Editing a nanobody against SecB

Target, the preprotein translocase subunit SecB from Bacillota: MKEAKVTIGATNIKTFKYENSFAAKQGDPLKMAVKTQMAVRLNPEAPTTAMVLVKFETSDEEKKIMAMELETVTPVSVSTFVDNLDDVIKKKYFPQIMMAVNEKIRIASTVVGLNIQTPPVTFMYTEDAE

Starting nanobody, numbered sequentially along its chain: EVQLVESGGGLVEAGGSLRLSCVASGLTFSDNGMAWFRQVPGQEREFVSHISWSGGSTYYADSVKGRFTISRDNAKNAMYLQMNELKPDDTAVYYCAASEYKYRPYGWERRKAFWGQGTQVTVSS

Structure prediction before any mutation:
């Protein structure tokens, strides 16, 4: 029991939003902004389980021409109780989860005619409200 | 102000029993998962046992499984650890811990852990 077994389930798309006005001026390349946020949700009644949420957003910098948003959910479970499971997931399993998320991003971007090649920068989901 | 106060520690012979208590104030006890940890000087804190906020699920470290029983009484804001068949290796300072959660879509966000000051358990051979 010294080593808890971690099981990372399938990543599923929860939300996919896309808008494009096609208002970009010819000869003026759009500068795109990317934002990626991760959150881990725990279950106090079943503390060996968690849900990992990732939100990916991209748009022109002024958010006036094009925007795409993708939200994913990934279930995670452990074989026994792990203290601070949220931190363990963030520190040790984030790259594996983001590999699955990045594949969903690539597929969604292809569908809407975007070419997203570089994986997004990883950061913690931050609550803006107290 | 949240306070967790442990009691019930002491000196006991190997093979004996002790019952630890943790009484909480300043929190809604039924909204917290509760745990026992222990620490020997010069070592990291070791997980001992966890009980879900309803009491419906309990978890134990392999080293104590079958000998220790965690329970809680939400009406009294109290958690207990019954320790049977005590061994010298069980000697440590035992800490009560509570985990605060905030409800969010798809689950809970862990916010802040609260810790008691500890109670010494010493098992003589």
């Amino acid at each position: 029991m010294k080593e808890a077994k971690v099981t990372i389930g399938a990543t599923n798309i929860k939300t996919f939003k896309y808008e494009n006005s096609f208002a970009a001026k010819q000869g003026d390349p759009l500068k795109m902004a990317v934002k990626t946020q991760m959150a881990v949700r725990l279950n106090p009644e079943a503390p060996t389980t968690a849900m990992v949420l990732v939100k990916f957003e991209t748009s022109d910098e002024e958010k006036k021409i094009m925007a795409m948003e993708l939200e994913t959910v990934t279930p995670v479970s452990v074989s026994t109780f792990v203290d601070n499971l949220d931190d363990v997931i963030k520190k040790k399993y984030f790259p594996q989860i983001m590999m699955a998320v990045n594949e969903k991003i690539r597929i969604a971007s292809t569908v809407v005619g975007l070419n997203i090649q570089t994986p997004p920068v990883t950061f913690m989901y931050t609550e803006d409200a107290e | 102000e949240v306070q967790l106060v442990e009691s019930g520690g002491g000196l006991v012979e190997a093979g004996g029993s002790l019952r630890l208590s943790c009484v909480a104030s300043g929190l809604t006890f039924s909204d917290n998962g509760m745990a026992w940890f222990r620490q020997v000087p010069g070592q990291e804190r070791e997980f001992v046992s966890h009980i879900s906020w309803s009491g419906g699920s309990t978890y134990y470290a392999d080293s104590v499984k079958g000998r220790f029983t965690i329970s809680r009484d939400n009406a009294k804001n109290a958690m207990y650890l019954q320790m049977n068949e005590l061994k010298p290796d069980d000697t440590a300072v035992y800490y009560c811990a509570a985990s605060e959660y905030k409800y969010r879509p798809y689950g809970w966000e862990r916010r802040k852990a609260f810790w008691g000051q500890g109670t010494q358990v010493t098992v003589s051979s």

All structures and outcomes here are computed predictions of the binding interface, not measurements.

1. Q: The starting nanobody is the first reference, the best design so far. Its Tyr106, in CDR3, rests against target Lys14, Leu53 and Val73. Suppose someone swaps in Y106N. Is that an upgrade for binding? A: No, it is predicted to be a wash, and the reference stays. Asn106 keeps only Leu53, while binder Ser57 gains a hydrogen bond to the target's Glu45 backbone, possibly offsetting the loss.

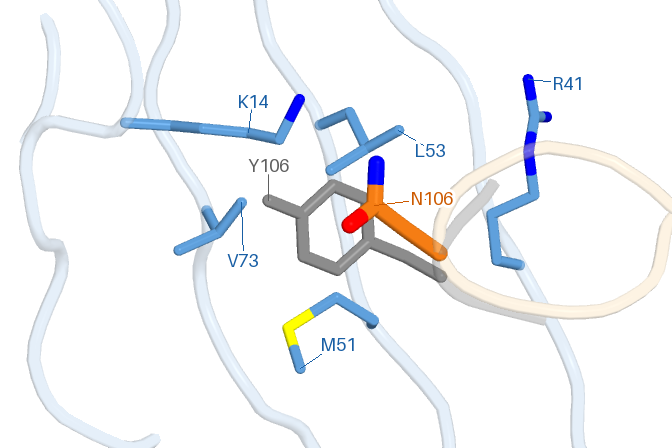
Y106N, with the old side chain gray, the new one orange, and target residues including Lys14, Leu53 and Val73 blue. The close-ups each come from a single predicted structure, whose polar contacts are dashed; some don't hold up in repeat predictions, and the text doesn't count them.

2. Q: Binder Arg110, in CDR3, lies against target Leu42, hydrogen-bonds to Asn84 and forms salt bridges with Asp86 and Asp87. Is R110G an upgrade or a downgrade? A: A large predicted downgrade. The variant cannot be placed reliably on the target, probably because glycine offers nothing to that acidic helix.

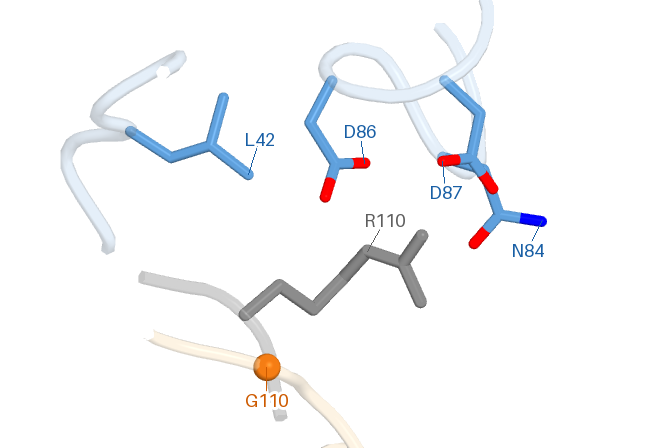
R110G overlaid on the reference pose, near target Leu42, Asn84, Asp86 and Asp87.

3. Q: Would R110A, at the same salt-bridging arginine, hurt how the binder sticks? A: Yes, it is predicted to hurt, though less than glycine. Ala110 only grazes target Leu42, and binder Tyr106 and Trp108 lose their packing against target Val73 and Leu42, respectively. The missing salt bridges are a likely cause.

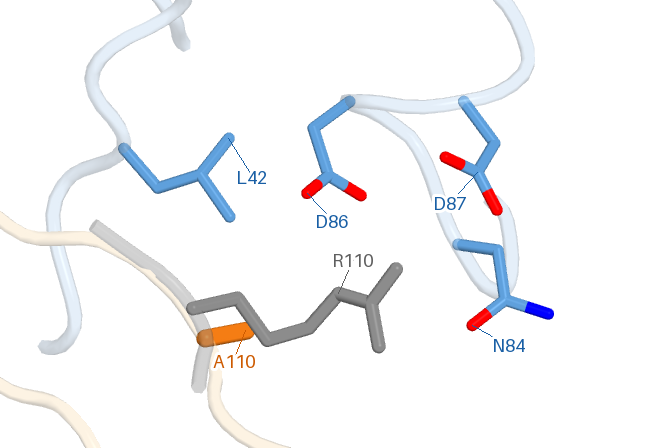
R110A beside target Leu42, Asn84, Asp86 and Asp87.

4. Q: Binder Tyr101, in CDR3, covers target Leu42 and Pro44. Suppose the edit is Y101K. Is that an upgrade? A: No, a large computed downgrade, with no trustworthy binding arrangement. These nonpolar residues probably suit an aromatic ring better than a flexible, charged lysine.

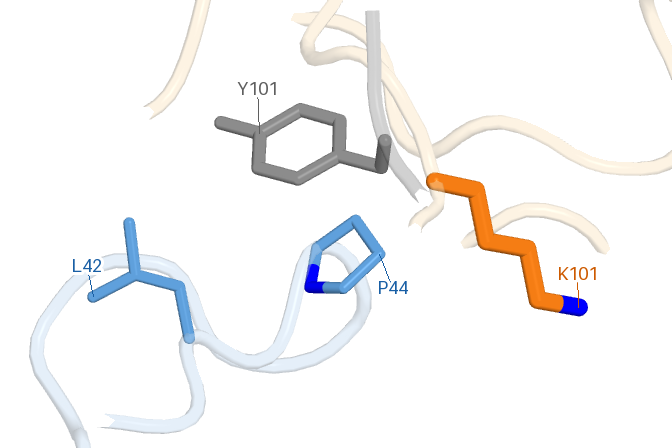
Y101K beside target Leu42 and Pro44.

5. Q: Binder His50, in CDR2, touches Phe81 in a target loop. Is H50M an upgrade or a downgrade? A: Neither; it is modelled as a sideways move and is not kept. Met50 reaches target Pro47 as well as Phe81, and binder Ser52 and Ser54 gain hydrogen bonds to target Glu45. The contacts do not explain why no benefit follows.

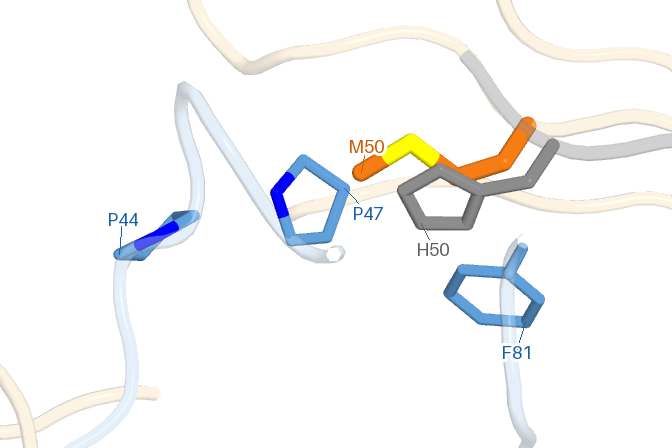
H50M beside target Pro44, Pro47 and Phe81.

6. Q: Would R110E, replacing the binder's partner for target Asp86 and Asp87, hurt binding? A: Yes, it is predicted to hurt badly. No dependable complex emerges, plausibly because glutamate turns attraction to the aspartates into repulsion.

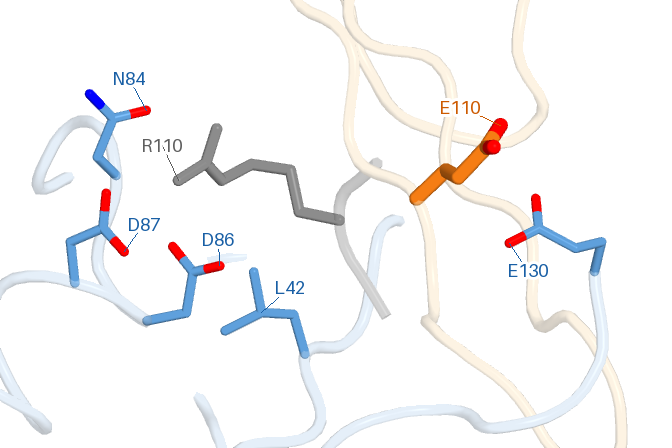
R110E overlaid on the reference pose, near target Asn84, Asp86 and Asp87.

7. Q: Binder Tyr101 meets target Leu42 and Pro44, Tyr106 meets the strands around Leu53, and Arg110 meets the acidic helix. Suppose Y101E, Y106L and R110P go in together. Is that an upgrade? A: No, a steep predicted downgrade, leaving the binder's placement uncertain. Lost aromatic packing and lost salt bridges could both contribute.

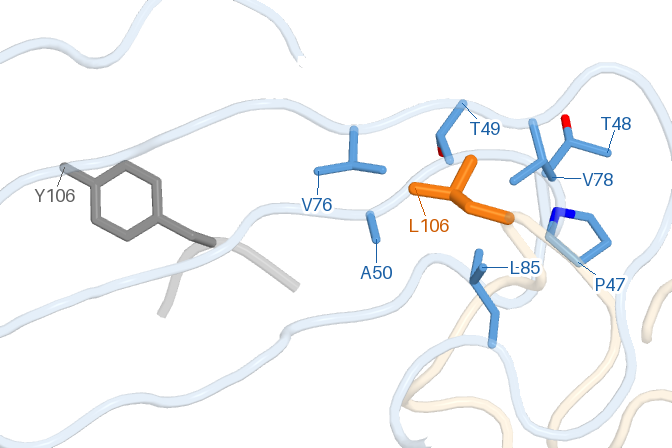
Y106L overlaid on the reference pose, with target residues including Pro47, Val76 and Val78.

8. Q: Binder Arg104 and Glu109 sit near like charges, target Arg41 and Glu127 respectively, while Tyr106 covers the Leu53 patch. Is R104Y with Y106G and E109G an upgrade or a downgrade? A: A large modelled downgrade, with no reliable fit. Two new glycines may loosen CDR3 enough to outweigh any relief from repulsion, though no edit is isolated.

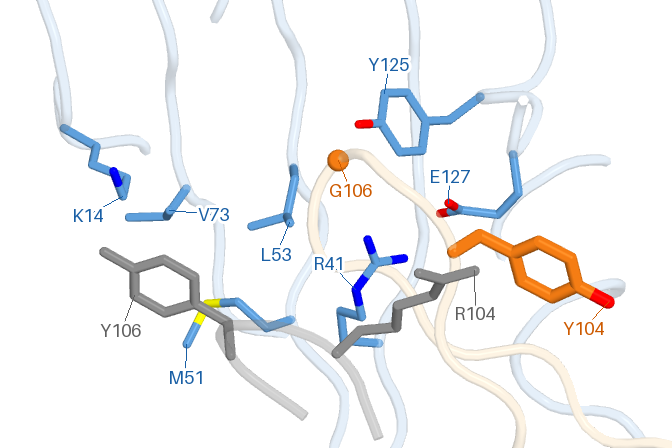
Y106G and R104Y overlaid on the reference pose, near target Lys14, Arg41, Leu53 and Val73.

9. Q: Binder Gly107, in CDR3, brushes target Arg41 and Leu42, Tyr101 covers Leu42 and Pro44, and Arg110 pairs with Asp86 and Asp87. Would Y101V, G107L and R110K hurt? A: Yes, the predicted harm is severe, and the docking is unresolved. Keeping a positive charge at 110 appears insufficient alongside these other edits.

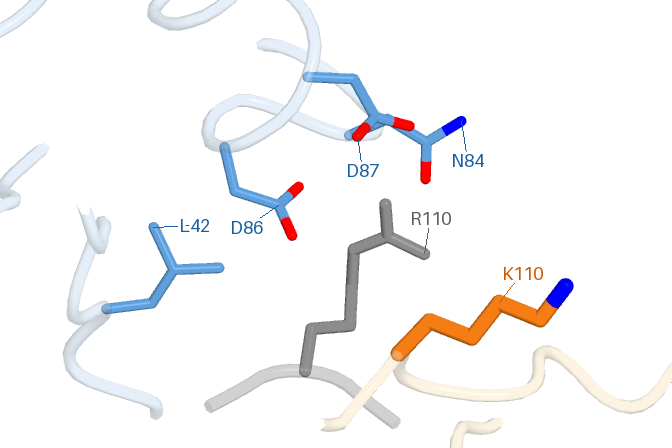
R110K overlaid on the reference pose, near target Asn84, Asp86 and Asp87.

10. Q: Suppose G107E alone replaces the glycine skimming target Arg41 and Leu42. Is that an upgrade? A: No, a large predicted downgrade, without a credible bound position. Although glutamate could in principle pair with Arg41, the loop may need glycine's small size or unusual backbone angles.

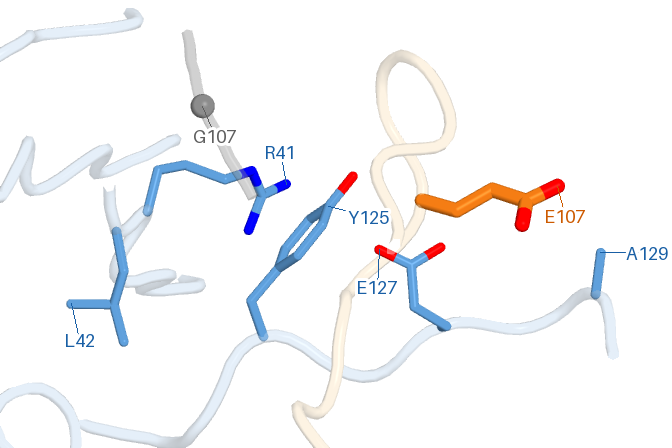
G107E overlaid on the reference pose, near target Arg41, Leu42 and Glu127.

11. Q: Binder His50 touches target Phe81, Glu109 lies near Glu127, and Arg110 holds the acidic helix. Is H50W with E109K and R110N an upgrade or a downgrade? A: A large computed downgrade. The new contacts cannot be established. Losing the arginine is a plausible cause, but the bulky tryptophan or the charge reversal may also matter.

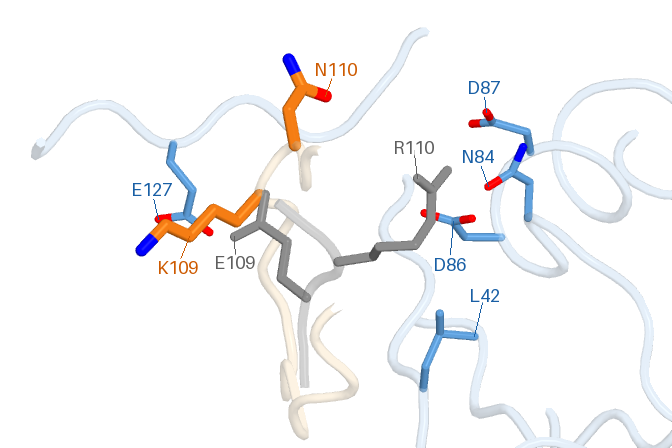
R110N and E109K overlaid on the reference pose, near target Asp86, Asp87 and Glu127.

12. Q: Binder Gly33, in CDR1, has no consistent contact with the target. Would G33T hurt binding? A: No, it is predicted to help, and this variant becomes the reference. Thr33 settles against target Pro44. Binder Ser52, Ser54 and Ser57 gain hydrogen bonds with target Glu45, although Trp108 loses its packing against target Leu42. Threonine may fill a small gap and steady CDR2 against the target loop.

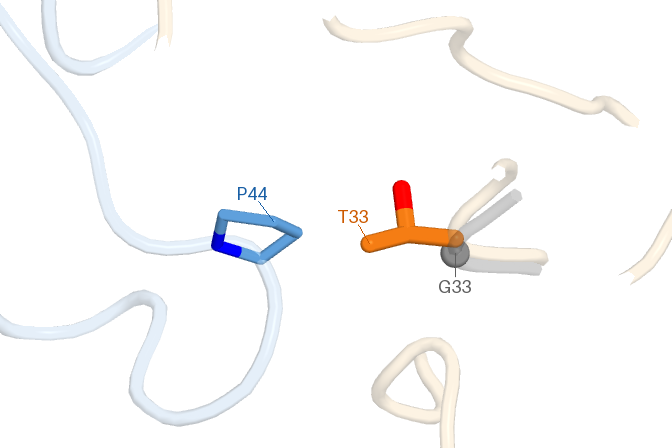
G33T beside target Pro44.

13. Q: In CDR3, binder Trp108 shares a backbone hydrogen bond with target Leu42 and touches Asn43 and Pro44, while binder Ser99 and Ala113 lack lasting target contacts. Suppose someone swaps in S99D, W108Y and A113R. Is that an upgrade? A: Yes, a predicted upgrade, and all three join G33T in the reference. Tyr108 retains the backbone bond and the Pro44 contact. Arg113 forms a salt bridge with target Asp83, which may outweigh placing Asp99 near that same acid, but the round cannot separate their effects.

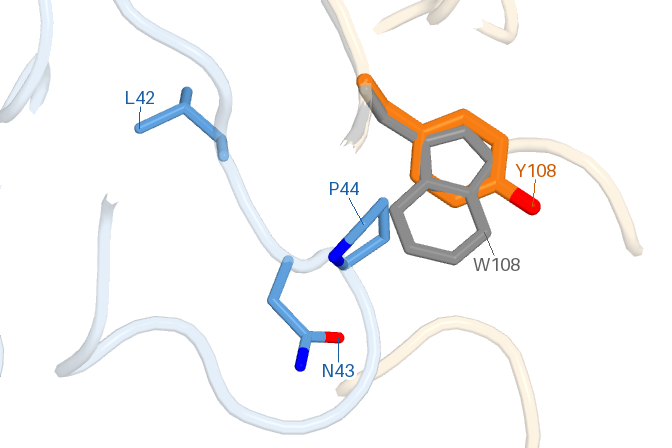
W108Y beside target Leu42, Asn43 and Pro44.

14. Q: Binder Ser52 and Ser54, in CDR2, hydrogen-bond to target Glu45, and Arg110 still pairs with Asp86 and Asp87. Is S52V with S54Y and R110S an upgrade or a downgrade? A: A large predicted downgrade, with no clear way of docking. The edits probably disrupt both polar patches at once.

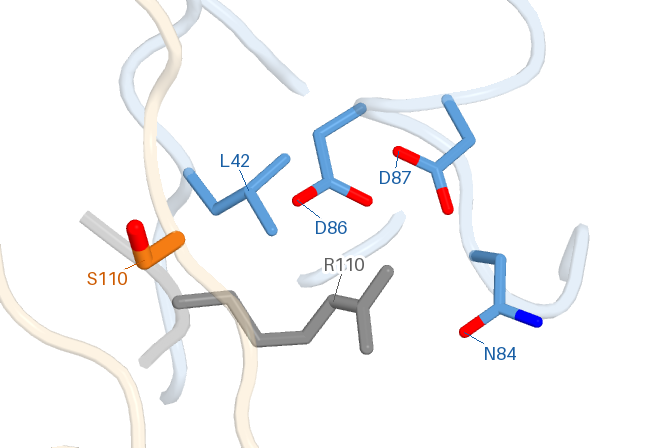
R110S overlaid on the reference pose, near target Asn84, Asp86 and Asp87.

15. Q: Binder Ser52 bonds to target Glu45, Tyr108 to the Leu42 backbone, and Arg110 to Asn84 and the acidic helix. Would S52T, Y108L and R110P hurt? A: Yes, they are predicted to hurt greatly. Thr52 and Leu108 preserve their hydrogen bonds, but Pro110 merely rests against Leu42 and Asp86. Binder Trp53 and Ser57 also lose bonds to the target backbone at Pro44 and Glu45. The lost polar contacts at 110 are the leading suspect, though not the only one.

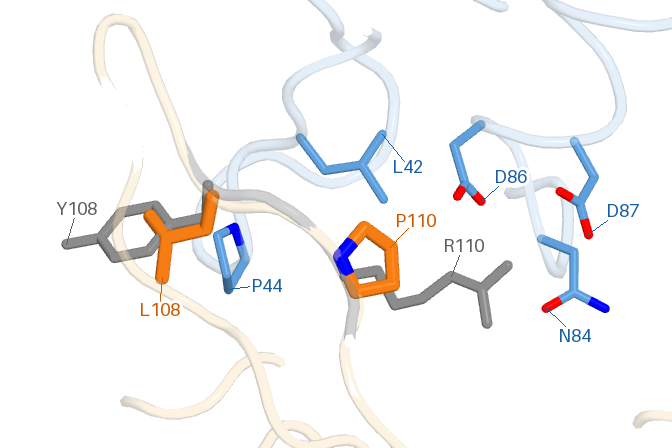
R110P and Y108L beside target Leu42, Pro44, Asp86 and Asp87.

16. Q: Binder Ser52 bonds to target Glu45, Gly56 grazes that residue, and Gly107 skims target Arg41 and Leu42. Suppose the edits are S52I, G56Y and G107E. Is that an upgrade? A: No, a large modelled downgrade, with no convincing placement. G107E, damaging alone in round 10, could account for it, and added bulk in CDR2 may contribute.

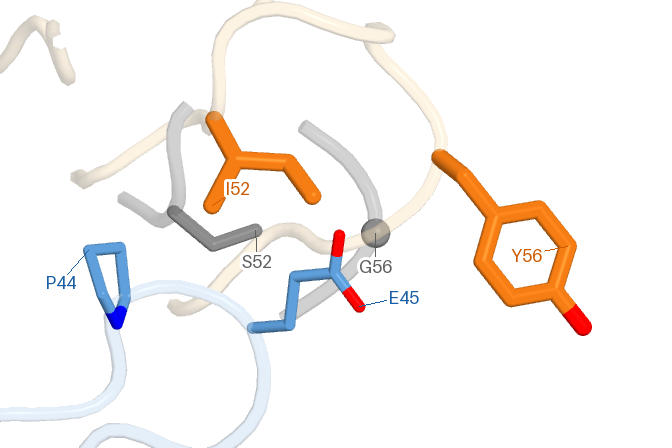
S52I and G56Y beside target Pro44 and Glu45.

17. Q: Binder Arg110 engages target Leu42, Asn84, Asp86 and Asp87. Is R110N alone an upgrade or a downgrade? A: A large predicted downgrade. The binder shifts, and Asn110 lies along target Val40, Arg41 and Leu42, bonding to the Leu42 backbone. Binder Trp53 gains a hydrogen bond to target Glu45 while Ser52 loses its own. A short, neutral amide apparently cannot replace arginine's reach and charge.

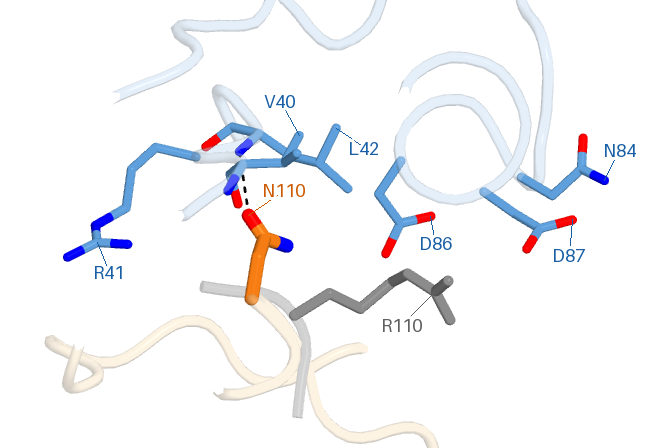
R110N with target Val40, Arg41, Leu42, Asp86 and Asp87.

The best design comes from round 13, carries G33T, S99D, W108Y and A113R, and is predicted to bind far better than the start.

Final sequence: EVQLVESGGGLVEAGGSLRLSCVASGLTFSDNTMAWFRQVPGQEREFVSHISWSGGSTYYADSVKGRFTISRDNAKNAMYLQMNELKPDDTAVYYCAADEYKYRPYGYERRKRFWGQGTQVTVSS

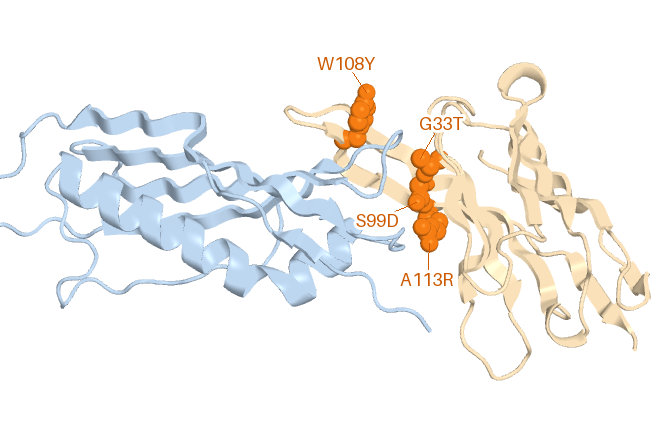
The final complex, with the target pale blue, the binder pale orange and the changed side chains as orange spheres.

Against this target, the predictions favor arginine at binder position 110, reaching target Asn84, Asp86 and Asp87. Around target Leu42 and Pro44, they favor aromatic Tyr101, compact Thr33 and a backbone hydrogen bond from position 108. Binder serines 52, 54 and 57 supply small polar partners for target Glu45, with Trp53 alongside, while binder Phe47, His50 and Tyr59 cover target Phe81. Binder Arg113 opposite target Asp83 is favored as part of a set with Asp99 and Tyr108.

Methionine at binder position 50 and asparagine at 106 appear tolerated. The predictions argue against replacing Arg110, putting a charge at 101, or giving Gly107 a large or acidic side chain.